# Design review: a minibinder against a Leptospiraceae Aha1-like protein

The target was the Activator of Hsp90 ATPase homologue 1/2-like C-terminal domain-containing protein from Leptospiraceae.

Target sequence: MNKQVLKVEKRISADPVRLFRAWLNVEDFSRWFLSGEMIGIDSVAMDPRPGGKFLINMTLDGKILPHEGEYITIDEPRKIVFTWRSHATENKDTLVTVTFSEVKASSTSNGLNEKPQTLVTLVHEELENDIQIKMHSQGWTNILEGLNYWMS

Starting minibinder sequence: SRRRRRIRFIAEQFGRFLEYLRELYELLEEQPPDSEEYKKLKDYIERLMPKFERRLREFVEELEEEEQ

Folding the sequences together gives this model.
Amino acid sequence: MNKQVLKVEKRISADPVRLFRAWLNVEDFSRWFLSGEMIGIDSVAMDPRPGGKFLINMTLDGKILPHEGEYITIDEPRKIVFTWRSHATENKDTLVTVTFSEVKASSTSNGLNEKPQTLVTLVHEELENDIQIKMHSQGWTNILEGLNYWMS
Amino acid sequence: SRRRRRIRFIAEQFGRFLEYLRELYELLEEQPPDSEEYKKLKDYIERLMPKFERRLREFVEELEEEEQ
Repeated sequence: MNKQVLKVEKRISADPVRLFRAWLNVEDFSRWFLSGEMIGIDSVAMDPRPGGKFLINMTLDGKILPHEGEYITIDEPRKIVFTWRSHATENKDTLVTVTFSEVKASSTSNGLNEKPQTLVTLVHEELENDIQIKMHSQGWTNILEGLNYWMS
Repeated sequence: SRRRRRIRFIAEQFGRFLEYLRELYELLEEQPPDSEEYKKLKDYIERLMPKFERRLREFVEELEEEEQ
């Protein structure tokens, strides 16, 4: 059995605090989270504190697909760690770490990137096979594209 | 422009989806045809196709409405 680590990154022209808080505010989260996906959100509930739980009910072709977990670390504005389980993890807990790192502007820039930029990095651990990796790589990539679209 | 930015966002979404489908079919071909992994993956792929078609239609309709 070969457990694999998935990493997805996106540089977003917004400050780390704003991006961090968008993950933990249910109203904001509901707008941006699946905006880059073909799958829709049915409902979102979250208790964003260490030990708090969340439930994201997604829909595909009329079927409700629960995605749920527990917040482990909430370290504003740098890091959120939570467990993640769904049909795509065979209902086993996996681990997701999202970090928000301030990015320095290029020293040769003539001011085109004066807005703060943040590197959002998502690491997903304890996925069990290539199919799980592919599905989540696609999902998280689309999710970060949606974050960029709404927050830039 | 805002319209151009939205069109790009959605067009890129469709592009990523088509590449995803190609990759899923490659993974499907790697599974024994009588396995549970094959059946689950095939069913998943088949559920995605009508969703893609519907989303594409919705996008075209959205563009037509904005032109009015």

Every structure and binding outcome described here was computed rather than measured.

## The target's Met38 loop and its surroundings

The first mutant combined Q13Y and P50N. In the binder's first helix, Gln13 had touched the target's Gly36 and Met38, hydrogen bonding to the Gly36 backbone; Pro50, in the second helix, had no lasting contact. The predicted effect on binding was positive, and this mutant became the current lead, the base for further changes. Tyr13 also reached the target's Glu37 and Asn142 and bonded to the Met38 backbone, while Asn50 and the binder's Arg47 both bonded to the target's Asp61. Removing a helix-disrupting proline may have helped, but neither change was tested alone.

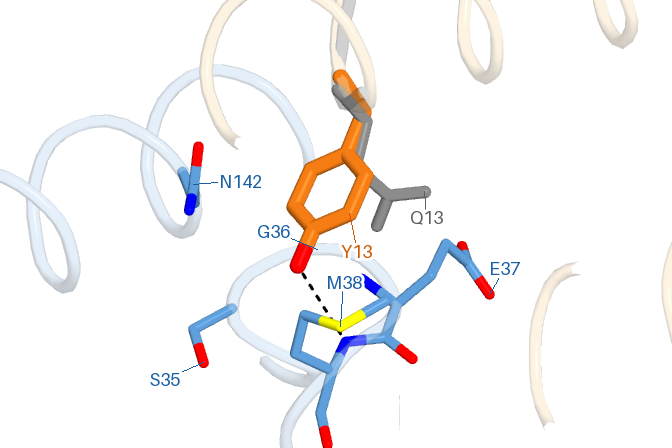
Q13Y beside the target's Ser35 to Met38 and Asn142, with the old side chain gray, the new one orange and target residues blue. Here and below, any dashes link polar atoms that lie close in one sampled model; some don't hold up in repeat predictions, and the text doesn't count them.

F14L and Y20F altered the first helix, where Phe14 had rested on the target's Met38, and Tyr20 on its Lys134, Met135 and Gln138. With these changes predicted affinity fell, and the pair was dropped. Phe20 kept the same partners, but Leu14 made no lasting contact, and the binder's Tyr44 and Arg47 slipped off the target's Leu60 and Asp61, respectively. Either the smaller side chain at 14 or the missing hydroxyl at 20 could have been responsible.

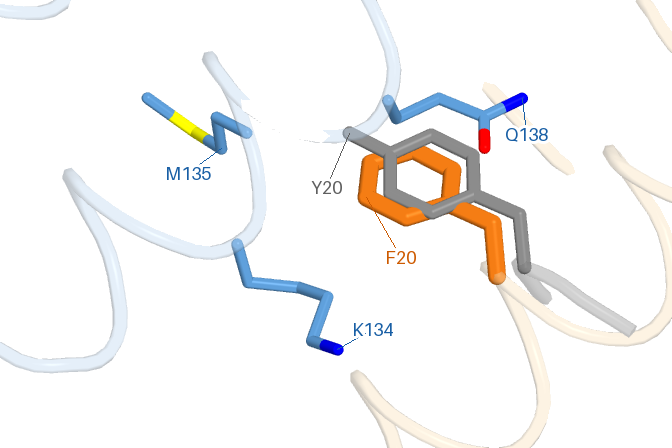
Y20F with the target's Lys134, Met135 and Gln138.

Next came F9Y and F52D. Phe9 had lain against Glu145, Gly146 and Tyr149 of the target's C-terminal helix, and Phe52 against its Met38. Once both changes were made, the modelled interaction was undermined, and neither was kept. Tyr9 held its contacts and added a hydrogen bond to the target's Ser35, whereas Asp52 left Met38 and sat near the like-charged Glu37. The binder's Phe17 also lost Met38. Putting an acid in this nonpolar cluster was the likelier cause.

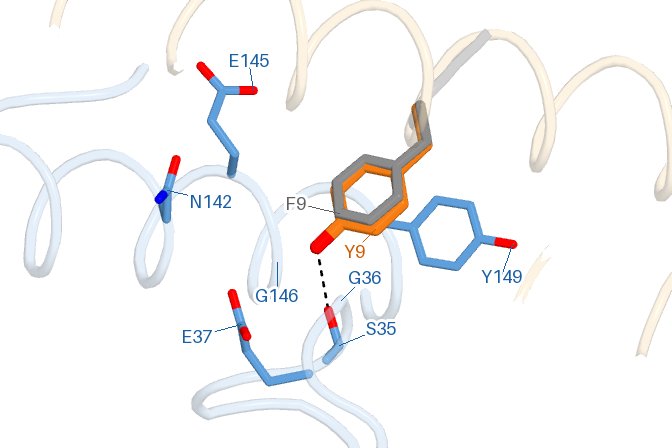
F9Y with the target's Ser35, Glu145, Gly146 and Tyr149.

Y13S removed the ring that had spanned the target's Gly36, Glu37, Met38 and Asn142. The computed effect on binding was roughly neutral, so the current lead stayed. Ser13 touched only Gly36, while the binder's Phe9 picked up the target's Ser35 and Gly36. Tyrosine's wider reach was apparently dispensable, perhaps because nearby residues could compensate.

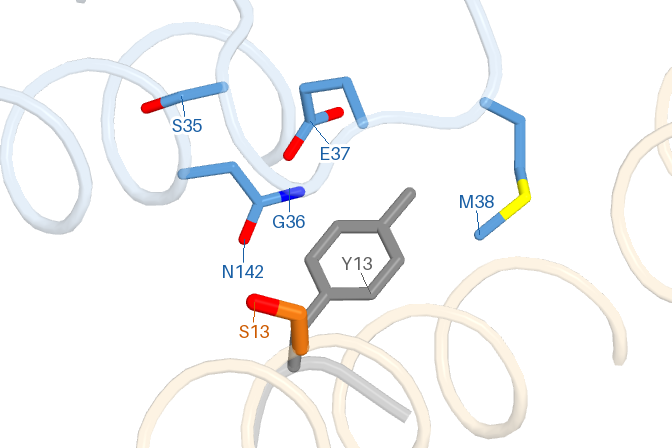
Y13S with the target's Ser35 to Met38 and Asn142.

R55M replaced a second-helix arginine that had leaned on the target's Met38. Predicted affinity held about steady, and the change was not adopted. Met55 made the same contact, suggesting that the length of the side chain mattered more here than its charge.

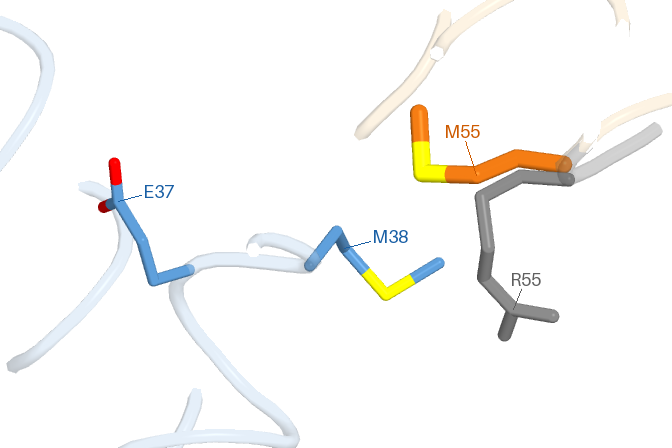
R55M with the target's Glu37 and Met38.

## Along the target's C-terminal helix

L27I changed a first-helix leucine that had touched the target's Lys134. Once it was made, the predicted interaction weakened, so leucine stayed. Ile27 reached the target's Ile131 as well, but the binder's Tyr20 and Glu23 both lost their packing against Lys134. Isoleucine branches close to the backbone, and that stiffer shape may have disturbed its neighbours' fit.

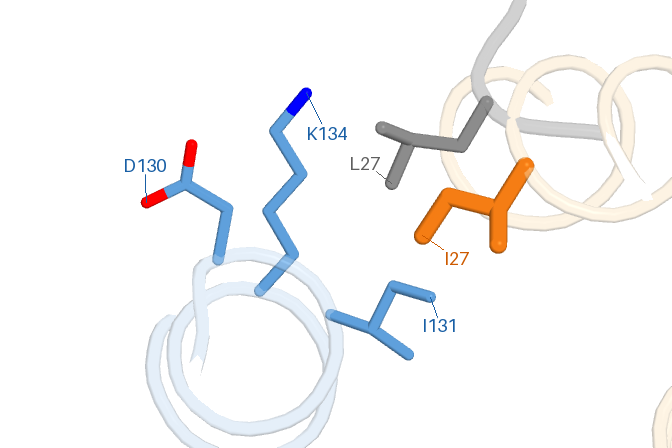
L27I with the target's Asp130, Ile131 and Lys134.

L41I and Y44F lay in the second helix, where Leu41 had met the target's Ile131 and Tyr44 had bridged its Leu60 and Met135. Their predicted effect on binding was negative, and both were discarded. Ile41 still met Ile131, but Phe44 kept only Met135, and the binder's Tyr20 came away from the target's Lys134 and Met135. These conservative changes seemed to loosen a shared patch, though their separate roles were unresolved.

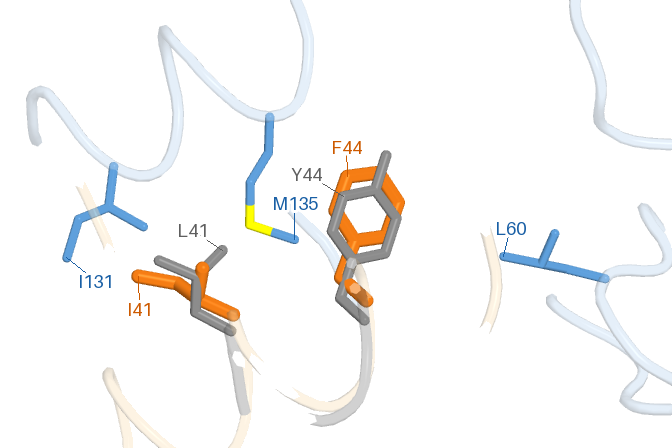
Y44F and L41I with the target's Leu60, Ile131 and Met135.

R16L replaced a first-helix arginine that had hydrogen bonded to the target's Asn142 and lain along its Glu145. Predicted affinity fell sharply, and the change was rejected. The mutant could not be placed reliably on the target, so its contacts were unknown. Leucine offers neither a side-chain hydrogen bond nor a positive charge, and this polar, acidic spot probably called for at least one of them.

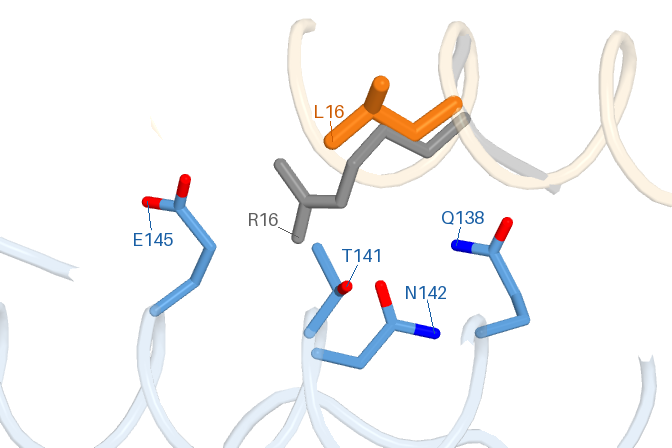
R16L with the target's Gln138, Thr141, Asn142 and Glu145.

Y20T was paired with R55K. Tyr20 had covered the target's Lys134, Met135 and Gln138, and Arg55 had touched its Met38. Once these changes were made, the modelled interaction was severely undermined, and the current lead stood. Lys55 still touched Met38, but Thr20 reached only Gln138. Since position 55 had tolerated methionine, losing the broad ring at 20 was the more plausible cause.

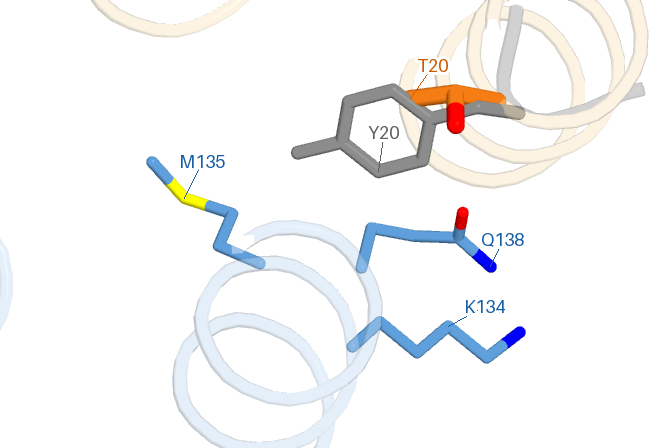
Y20T with the target's Lys134, Met135 and Gln138.

## Across the target's loops and helix

Y13W enlarged the residue that had contacted the target's Gly36, Glu37, Met38 and Asn142. The predicted effect on binding was negative, and tyrosine was retained. Trp13 touched only Met38 and lost the backbone hydrogen bond, while the binder's Arg55 came off Met38. Given that serine had been tolerated, tryptophan was probably too bulky to settle against the loop.

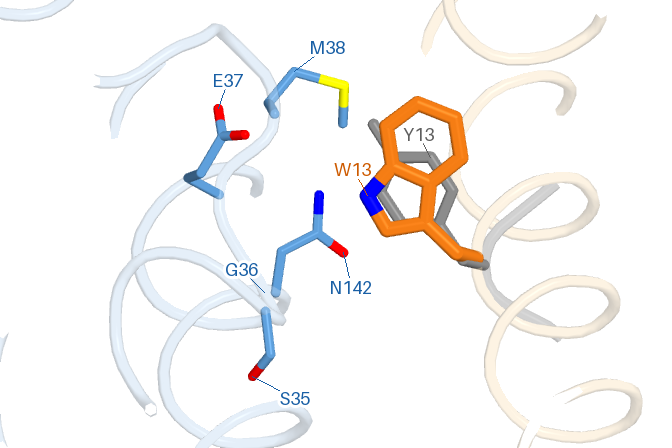
Y13W with the target's Ser35 to Met38 and Asn142.

F9S and R47Y involved both binder helices. Phe9 had rested on the target's Glu145, Gly146 and Tyr149; Arg47 had run along its Leu60, Asp61 and Lys63, bonding to the Asp61 backbone. Computed affinity dropped steeply, and neither change went forward. No dependable binding arrangement emerged. Serine could hardly cover the surface exposed at a glycine as a ring did, and tyrosine lacked arginine's flexibility and charge, so either loss might have sufficed.

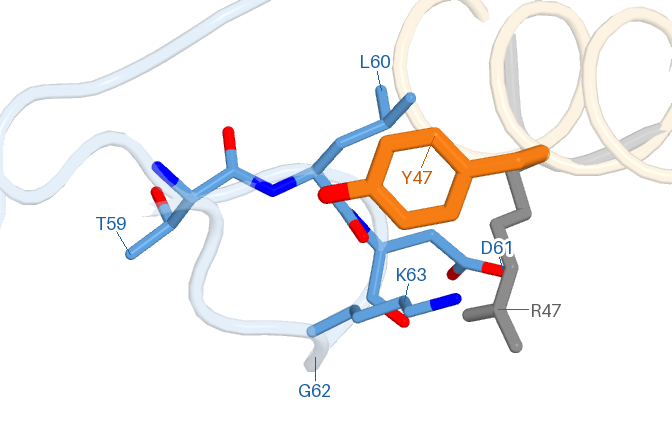
R47Y, laid onto the earlier design's pose, with the target's Thr59 to Lys63.

R16E and E23K reversed two charges on the first helix. Arg16 had contacted the target's Asn142 and Glu145, and Glu23 had formed a salt bridge with its Lys134. Once the charges were swapped, the predicted interaction was much weaker, and the mutant was set aside. Its position on the target was uncertain, but repulsion was a reasonable explanation: Glu16 would have faced Glu145, and Lys23 would have faced Lys134. The swap preserved net charge, which pointed to the importance of local pairing.

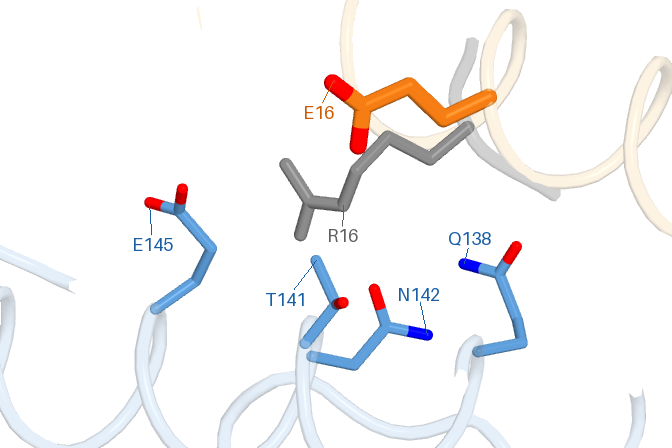
R16E with the target's Gln138, Thr141, Asn142 and Glu145.

Y13Q, made with R54K, restored the starting residue where Tyr13 had spanned the target's Gly36 to Met38 and Asn142. Arg54, in the second helix, had formed a salt bridge with the target's Asp61. The predicted effect on binding was about neutral, leaving the current lead in place. Gln13 bonded to the backbone of the target's Ser35, Gly36 and Glu37, while Lys54 had no lasting partner. The new bonds may have offset the lost bridge. The result also hinted that P50N had supplied much of the first mutant's gain.

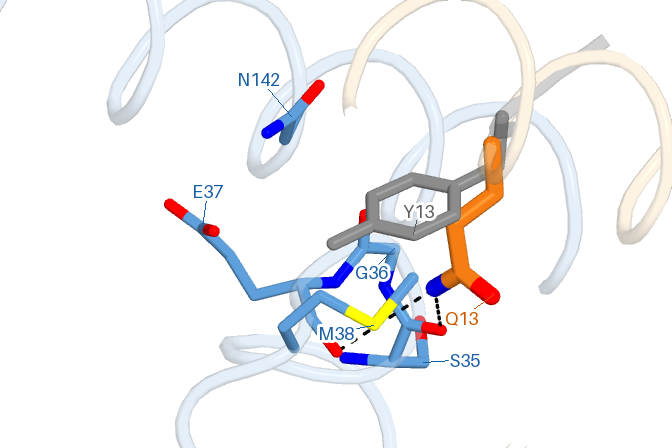
Y13Q with the target's Ser35 to Met38 and Asn142.

Y44V was combined with R55K. Tyr44 had joined the target's Leu60 and Met135, and Arg55 had rested on its Met38. Modelled affinity declined, and the pair was not kept. Lys55 preserved its contact, but Val44 lost Leu60, and the binder's Arg47 lost its bond to the target's Asp61 backbone. Valine was probably too short to bridge the two surfaces, although a cost from lysine could not be excluded.

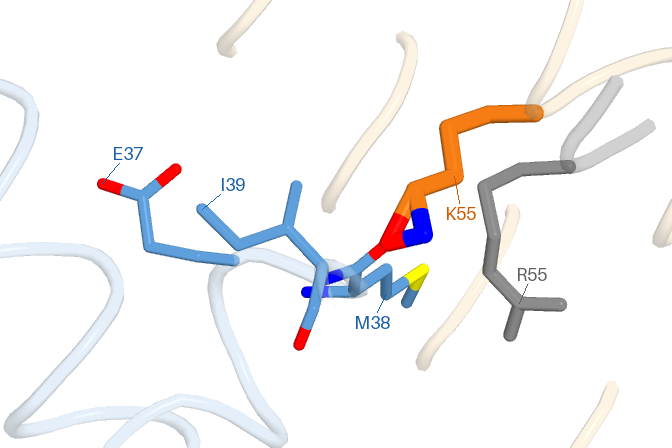
R55K with the target's Glu37, Met38 and Ile39.

Y20R, on its own, replaced the ring lying on the target's Lys134, Met135 and Gln138. Once it was made, the predicted interaction was greatly weakened, and tyrosine stayed. The mutant had no trustworthy placement on the target. As with threonine, the flat aromatic surface was gone, and arginine would also have brought a positive charge close to Lys134.

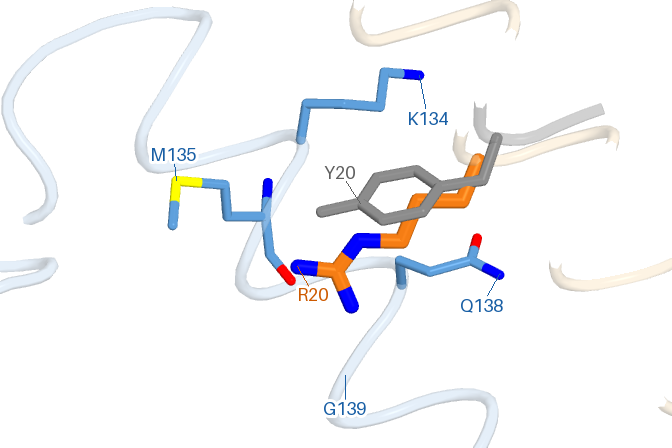
Y20R, laid onto the earlier design's pose, with the target's Lys134, Met135, Gln138 and Gly139.

E23T and Y44N replaced the binder's salt-bridge partner for the target's Lys134 and the ring between the target's Leu60 and Met135. The computed effect on binding was strongly negative, and both were abandoned. The modelled complex was too uncertain to read contacts from. Threonine could not form the salt bridge, and small, polar asparagine was a poor match for two nonpolar side chains, so both may have contributed.

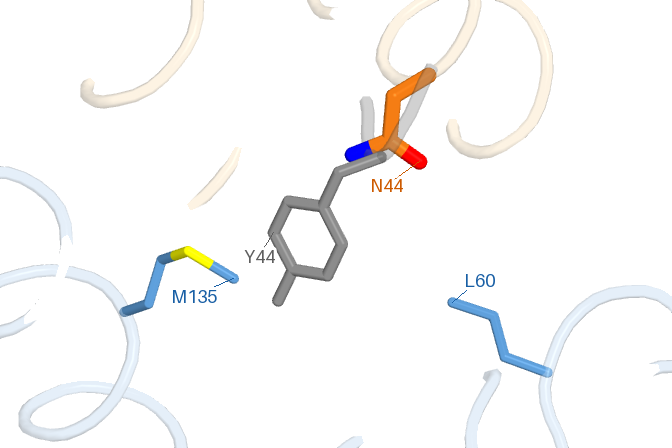
Y44N with the target's Leu60 and Met135.

## Around the target's Met38 and Ile131

K51A shortened a second-helix lysine that had touched the target's Met38 and Leu60. With this change predicted affinity rose, and the mutant became the current lead. Ala51 kept Met38 and gave up Leu60, so the contacts alone did not explain the gain. Alanine favors helices, and it may also have spared the cost of confining a flexible, charged side chain between nonpolar residues.

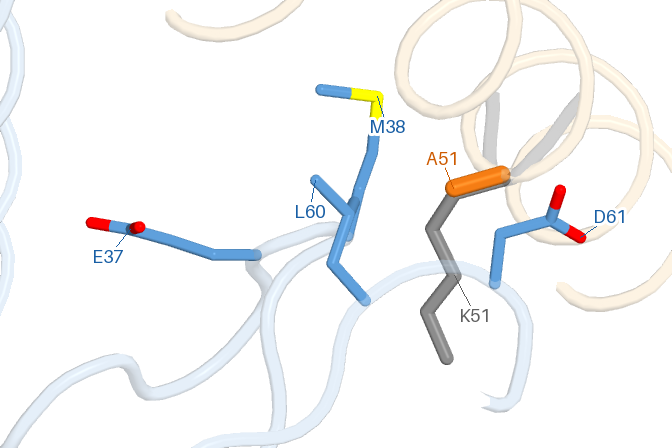
K51A with the target's Glu37, Met38, Leu60 and Asp61.

Y13E and L27M were made together. In the current lead, Tyr13 had touched the target's Glu37, Met38 and Asn142, and Leu27 its Ile131 and Lys134. Once both changes were made, the predicted interaction was strengthened, and both were carried forward. Glu13 contacted Gly36, Glu37 and Asn142, bonding to the Glu37 backbone despite their like charges. Met27 extended to the target's Asp130, and the binder's Ile10 and Phe14 gained contact with Glu37. Methionine's flexible reach or a better-seated loop could have explained the gain, but the two changes were not separated.

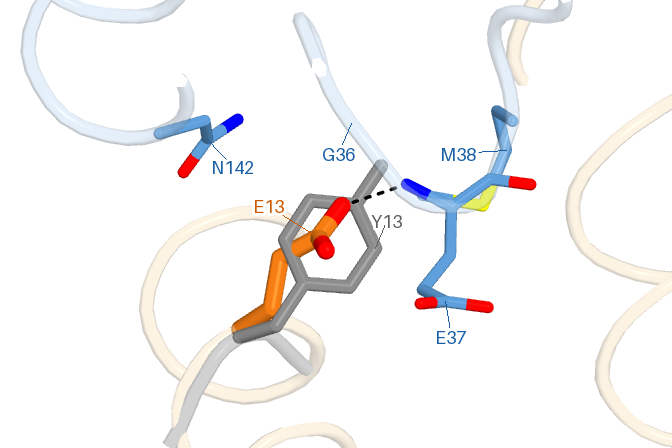
Y13E with the target's Gly36, Glu37, Met38 and Asn142.

## What the predictions favored

That mutant was the best design overall. It differed from the start by Q13E, L27M, P50N and K51A, and was predicted to bind far better, with a confidently modelled interface.

Final sequence: SRRRRRIRFIAEEFGRFLEYLRELYEMLEEQPPDSEEYKKLKDYIERLMNAFERRLREFVEELEEEEQ

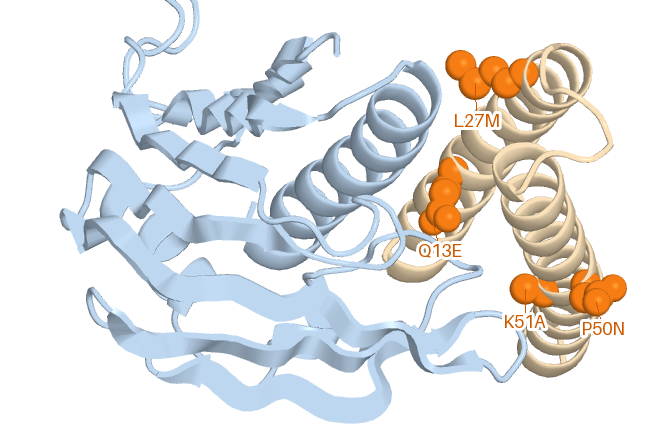
The whole final complex, with the target pale blue, the binder pale orange and the side chains that differ from the start as orange spheres.

Along the target's C-terminal helix, the predictions favored the binder's Arg16 at Asn142 and Tyr20 across Lys134, Met135 and Gln138; a single change at either position was enough for a large predicted loss. They also favored a ring at binder position 9 over the target's Gly146 and Tyr149, an acid at 23 facing Lys134, and tyrosine at 44 bridging Leu60 and Met135, though that evidence came from paired changes. Position 27 suited leucine or methionine better than isoleucine.

Around the target's Met38, the favored design kept the binder's Phe17 and Phe52, with a small alanine at 51 and a long side chain at 55. Its Arg47, Asn50 and Arg54 engaged the target's Asp61. Binder position 13 was permissive, accepting serine, glutamine, tyrosine or glutamate in the combinations tried.

The predictions argued against tryptophan at 13, small or charged replacements for the rings at 9, 20, 44 and 52, and reversed charges at 16 and 23.